# Side-chain substitutions in a minibinder against a nuclear receptor domain-containing protein

Our target is a nuclear receptor domain-containing protein from Bilateria.

Target sequence: MQQFFTMGMPVNESSQRDICVVCNDNASGYHYGVMSCEGCKGFFRRTVQKNMDYTCHKEKQCPVDRVSRNRCQACRFQKCLDKGMTKVGIFV

Starting binder: VSREEIANVDRMSMRQMKRRLASLGPEGRRLVAIYGRAADPRMRRVILRFILRRLLREALRRQQ

Predicted starting complex, target first:
């Protein structure tokens, strides 16, 4: 019952409300169709606006979390895509 | 697949990228279906270029 230490209510859900699906940092809301933090929102927008082209220097399996997300931009962008960041407007 | 083709992705039209992705097999066709219809044209181009280059680099490695 570790969740009853959460102020206001016991929150015991596997869905990570307010957690960035890309890097697990605190999320600020839905951006490009997914729950994400301001960092990943800005990263995705900047990648598109500046026509960035990233290459992974490892095996394309670099970890993407709050402390490691800047170590490989290619893997961060791939994870943004894998989590569905481009689905806004596709079927609506 | 060659390094010259990978470098030339920047010059491909949207149609050329979609066709090349589809020619890479079922995964390429699926990715075109998912990402080729993103609402923002700039977003579509950046994403398709990234994916196509990534798949072409993988294919090149498998040849070597």
């Amino acid at each position: 019952m570790q969740q009853f230490f959460t102020m206001g209510m016991p929150v015991n859900e596997s869905s990570q409300r307010d957690i960035c699906v890309v890097c697990n940092d605190n999320a600020s809301g839905y951006h490009y169709g997914v729950m994400s933090c301001e960092g990943c929102k800005g990263f995705f927008r900047r990648t598109v606006q500046k026509n960035m082209d990233y290459t992974c220097h490892k095996e394309k399996q670099c970890p993407v979390d709050r402390v490691s997300r800047n170590r490989c931009q290619a893997c961060r962008f791939q994870k943004c895509l894998d989590k569905g960041m481009t689905k806004v407007g596709i079927f609506v | 697949v060659s390094r010259e083709e990978i470098a030339n992705v920047d010059r491909m039209s949207m149609r050329q990228m979609k066709r090349r992705l589809a020619s890479l097999g079922p995964e390429g066709r699926r990715l075109v279906a998912i990402y080729g219809r993103a609402a923002d044209p700039r977003m579509r181009r950046v994403i398709l270029r990234f994916i196509l280059r990534r798949l072409l680099r993988e294919a090149l490695r498998r040849q070597q």

Every structure and binding outcome here is a computed prediction, untested by experiment.

## R49H

We begin in the binder's fourth helix with R49H. The arginine hydrogen-bonds to the backbone of target N51 and M52 and to the N51 side chain, and lies against target D53.

With R49H, the binder may well bind far less avidly. The mutant cannot be placed reliably on the target, perhaps because histidine is too short to make those bonds. The starting design remains the current lead.

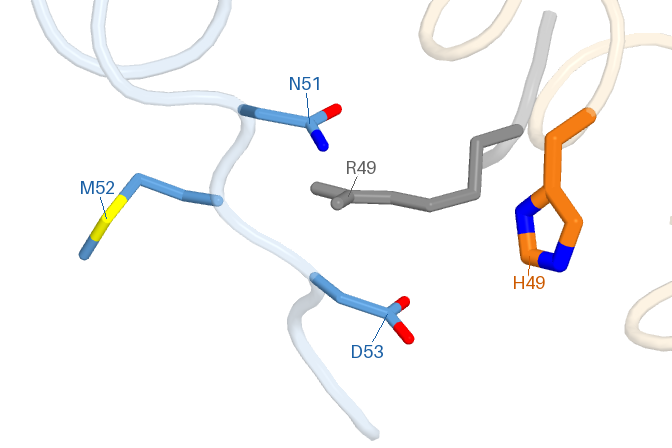
R49H, with the old side chain gray, the new one orange, and target N51, M52 and D53 blue. Here and below, any dashes link polar atoms that lie close in one sampled model; a bond that most other predictions lack is treated as absent in the text.

## V46Y

One helical turn away, V46Y replaces a valine nestled among target T47, V48, N51 and F77.

This mutant loses much of its predicted affinity. No trustworthy complex emerges, and a plausible reading is that tyrosine overfills a space suited to valine.

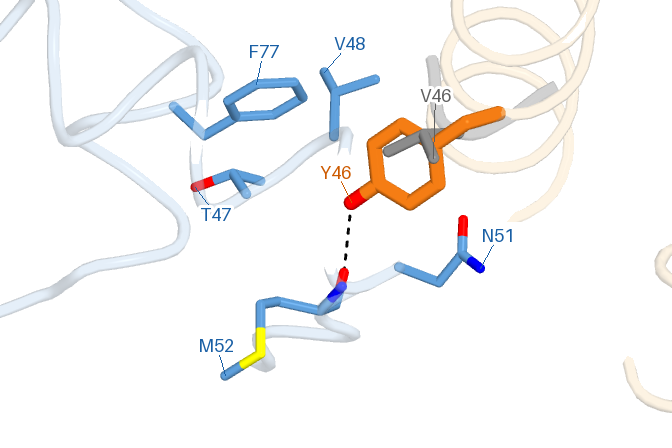
V46Y with target T47, V48, N51, M52 and F77.

## I34W

Over in helix 3, I34W replaces an isoleucine that only grazes target I90.

Modelled against the target, it shows a large loss in affinity, and its placement is uncertain. So faint an original contact explains little, though the broad, rigid ring may be hard to accommodate.

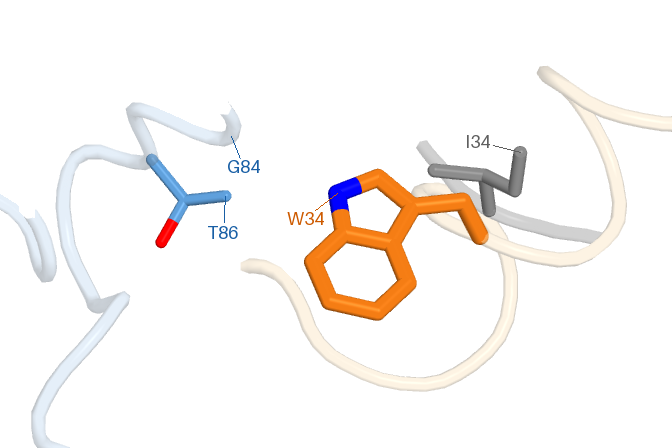
I34W with target G84 and T86.

## R49K

R49K keeps the positive charge at the position that hydrogen-bonds to target N51 and M52.

With lysine here, we expect the binder to hold less avidly. We get no dependable view of its contacts, but charge alone seems insufficient: lysine lacks arginine's wide array of hydrogen-bond donors.

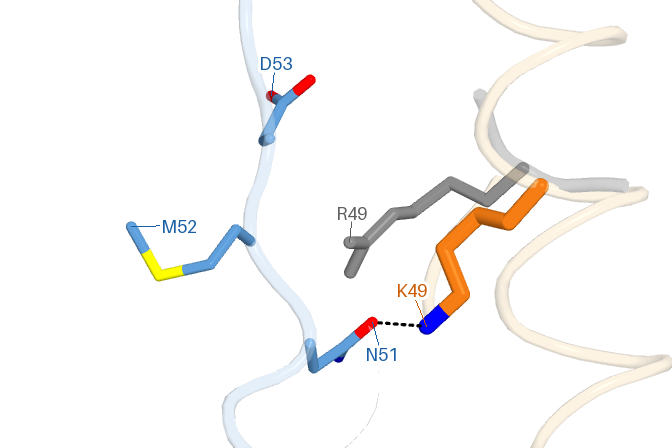
R49K with target N51, M52 and D53.

## A38S

In the loop between helices 3 and 4, A38S adds a hydroxyl to an alanine that just brushes target I90.

The mutant is predicted to lose affinity sharply, and it finds no convincing position on the target. Possibly a polar group sits poorly here, shedding water without finding a partner.

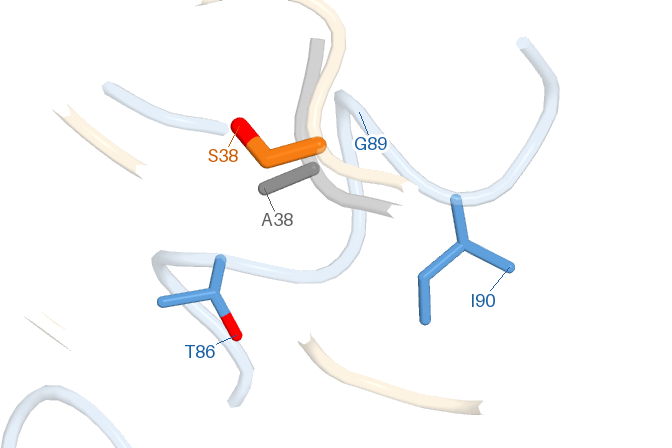
A38S with target T86, G89 and I90.

## R54T

Back in helix 4, R54T removes an arginine that rests against target K60 and Q78 and hydrogen-bonds to the latter.

The computed result is a large loss in affinity, with no clear binding arrangement. Threonine probably cannot reach those partners, and its branching also suits a helix less well.

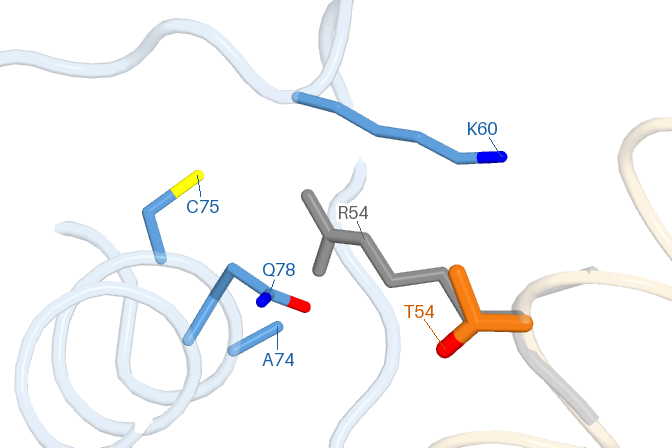
R54T, laid onto the earlier design's pose, with target K60, A74, C75 and Q78.

## R53K

Next door, R53K exchanges one positive residue for another. The binder's arginine leans on target D53 and forms a salt bridge with it.

With R53K, the binder is predicted to bind far more avidly. Lysine keeps the salt bridge without the packing. Meanwhile, binder R54 gains a backbone hydrogen bond with target K60, and binder R57 settles against target T55. The slimmer side chain may let this stretch of helix seat better. This mutant becomes the current lead, and we build on it.

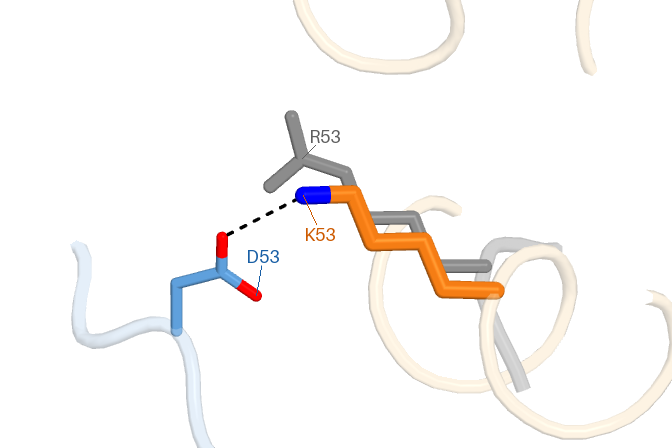
R53K with target D53.

## Y35S

In helix 3, Y35S removes a tyrosine that lies against target L81 and T86 and hydrogen-bonds to the L81 backbone.

The mutant loses predicted affinity. Serine makes no lasting contact with the target, presumably because its hydroxyl falls short and there is no ring to supply the packing.

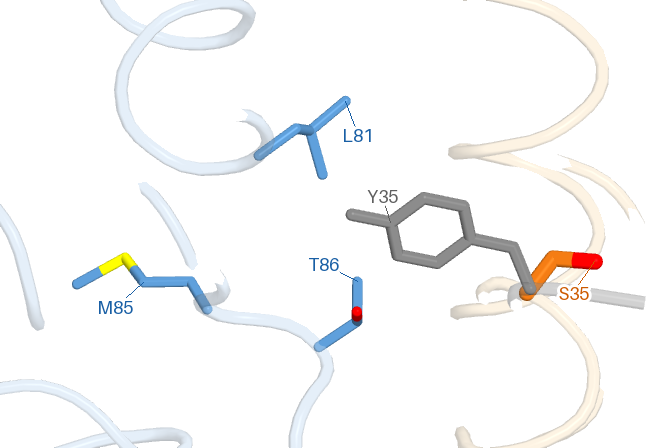
Y35S with target L81, M85 and T86.

## R49V

R49V puts a small hydrophobic residue in helix 4, where the current lead's arginine still bonds to target N51 and M52 and touches D53.

Here the calculation gives a large drop in affinity. Valine holds no stable contact, and binder R54 loses its hydrogen bond to the backbone of target K60. That suggests R49 also helps position the rest of the helix.

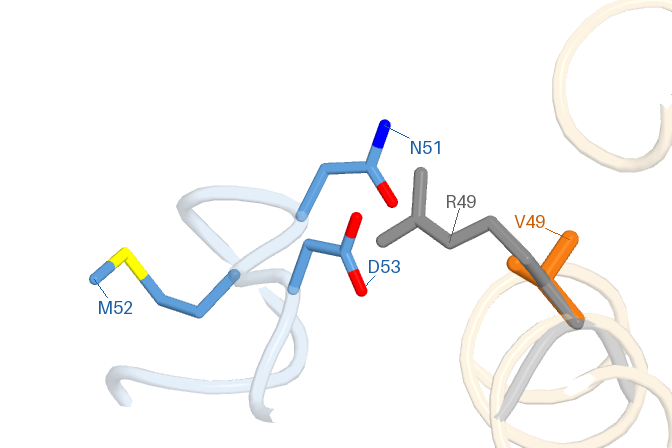
R49V with target N51, M52 and D53.

## A39P

Now to the loop, where A39P replaces an alanine that, in the current lead, only skims target K87.

With proline, the binder is expected to bind about as before. P39 meets target V88, and binder V46 picks up contact with target F77, but these additions apparently bring little net benefit. We keep alanine.

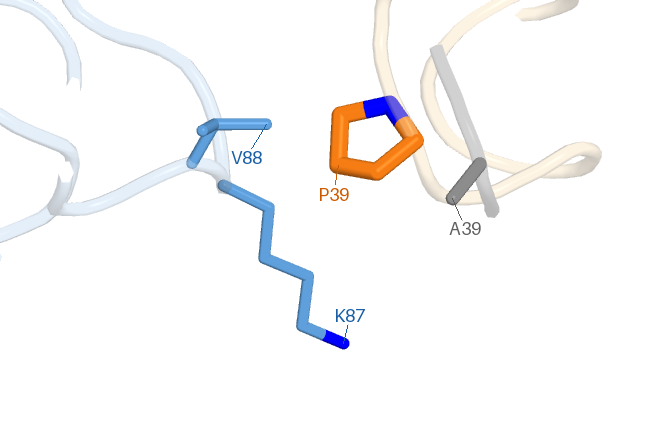
A39P with target K87 and V88.

## R49H alongside K53

We revisit R49H, now with K53 in the same binder helix. The substitution again removes the arginine that bonds to target N51 and M52.

The mutant loses a great deal of modelled affinity. Histidine touches target D53 but makes none of the hydrogen bonds, which supports the idea that this site needs arginine's reach and donors together.

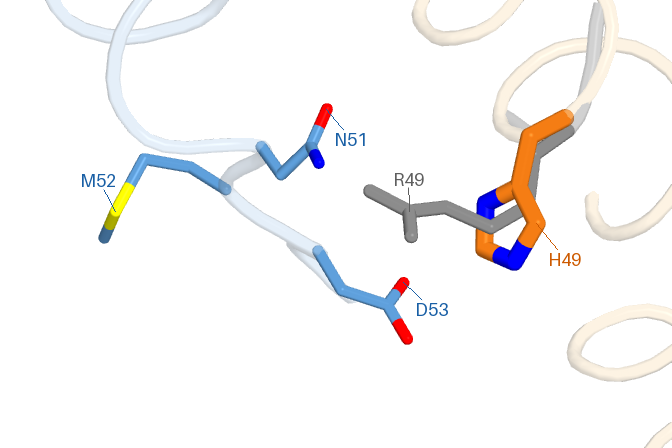
R49H with target N51, M52 and D53.

## F50Y

F50Y adds a hydroxyl to a helix 4 phenylalanine surrounded by target A74, F77, Q78 and L81.

Against the target, we compute a steep fall in affinity, and the complex is no longer well defined. The hydroxyl likely crowds this mostly nonpolar patch or is buried without a hydrogen-bond partner.

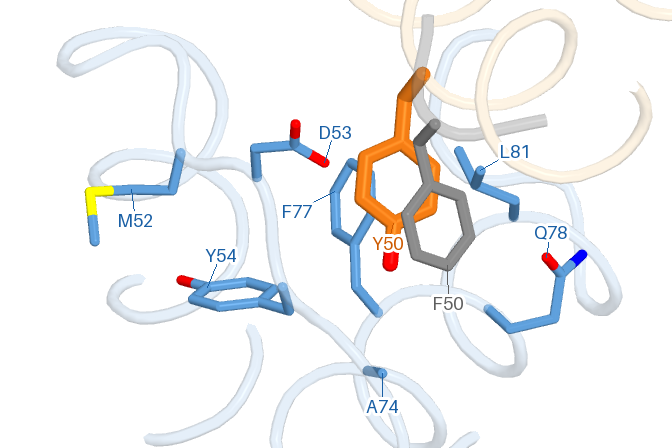
F50Y with target M52, D53, Y54, A74, F77, Q78 and L81.

## R42K

Near the start of helix 4, R42K replaces an arginine resting on target V48.

With R42K, predicted binding stays much the same. Lysine rests on V48 too, so the hydrocarbon stem of either residue seems adequate. The current lead keeps its arginine.

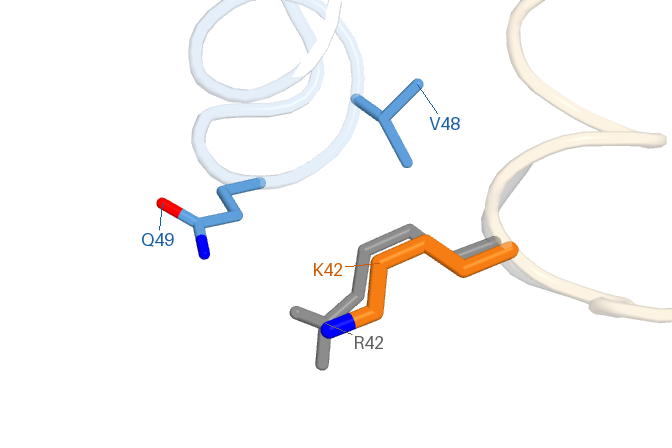
R42K with target V48 and Q49.

## I34R

I34R brings a charge into helix 3, where the current lead's isoleucine has no persistent contact with the target.

This mutant gains predicted affinity. Arginine lightly touches target L81 and G84, and binder V46 gains contact with target F77. That last contact also came with A39P, without benefit, so the contacts do not fully explain the result. A flexible, polar side chain may simply suit this edge of the interface. I34R joins R53K in the current lead.

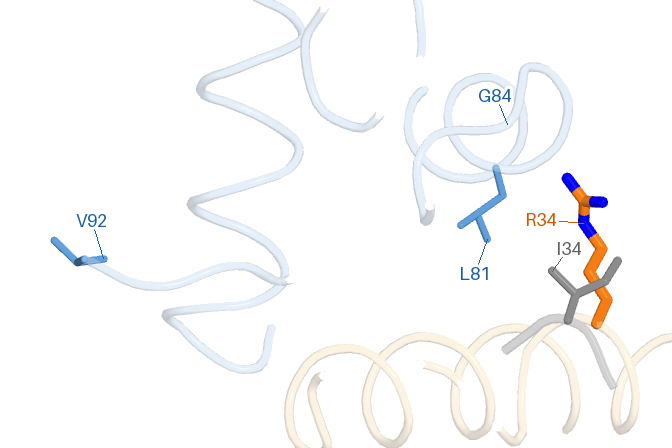
I34R with target L81, G84 and V92.

## A38L

A38L enlarges a loop alanine that now makes no consistent contact with the target.

Modelled in the complex, it brings a gain in affinity. Leucine reaches target T86 and sits against it. Taken with A38S, this suggests that the position rewards nonpolar surface. We carry A38L into the current lead.

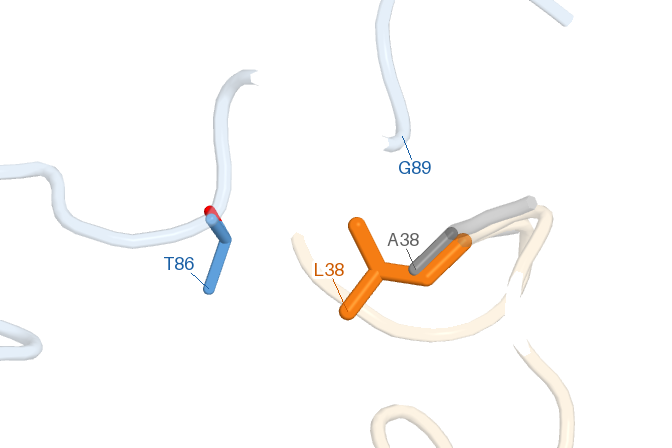
A38L with target T86 and G89.

## E58D

Toward the end of helix 4, E58D shortens a glutamate that is now only in marginal contact with target K60.

With aspartate, the binder is predicted to hold about as well as before. D58 lies against K60 and forms a salt bridge with it, while binder R61 gains one with target E59. Such pairs may add little where water competes for the charges. We keep E58.

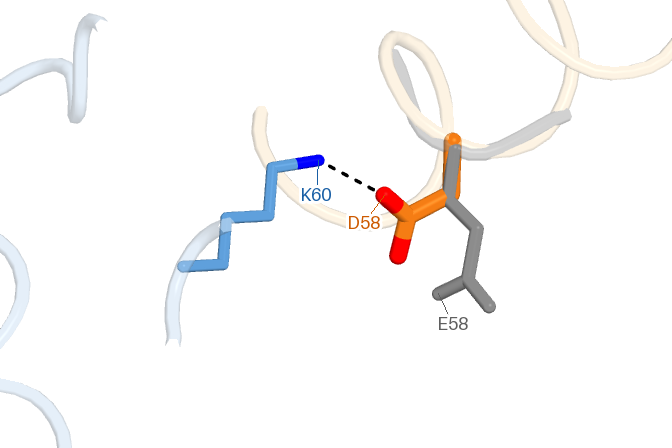
E58D with target K60.

## What this target wants from a binder

The best design carries I34R, A38L and R53K, and is predicted to bind far better than the start.

Its sequence: VSREEIANVDRMSMRQMKRRLASLGPEGRRLVARYGRLADPRMRRVILRFILKRLLREALRRQQ

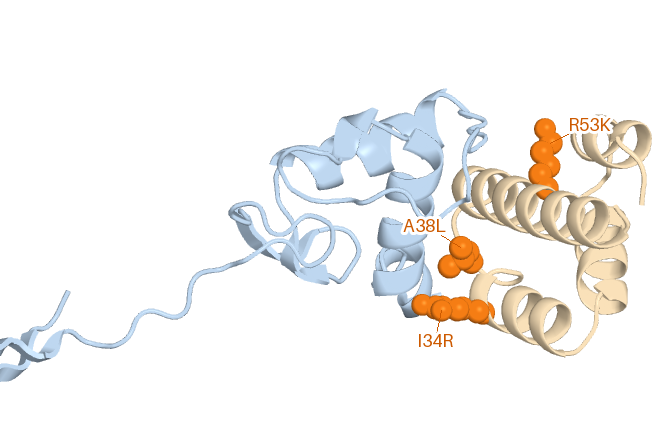
The final complex, with the target pale blue, the binder pale orange, and side chains that differ from the start as orange spheres.

The predictions favor an interface built on binder helix 4. They call for arginine at 49 to bond with target N51 and M52, phenylalanine at 50 against the patch around target F77 and L81, a compact valine at 46, and arginine at 54 reaching target K60 and Q78. At binder position 53, lysine is strongly preferred to arginine opposite target D53, whereas either serves at 42. Binder M43 and I47 add hydrophobic contacts, though no substitution tests them.

Beside that helix, the models favor tyrosine at binder position 35, leucine at 38 against target T86, and arginine at 34. In the final complex, binder R34 and Y35 both hydrogen-bond to the backbone of target L81.

The predictions argue against bulky rings at binder positions 34 and 46, added hydroxyls at 38 and 50, and shorter side chains at 35, 49 and 54, even when, as with lysine at 49, the charge is preserved.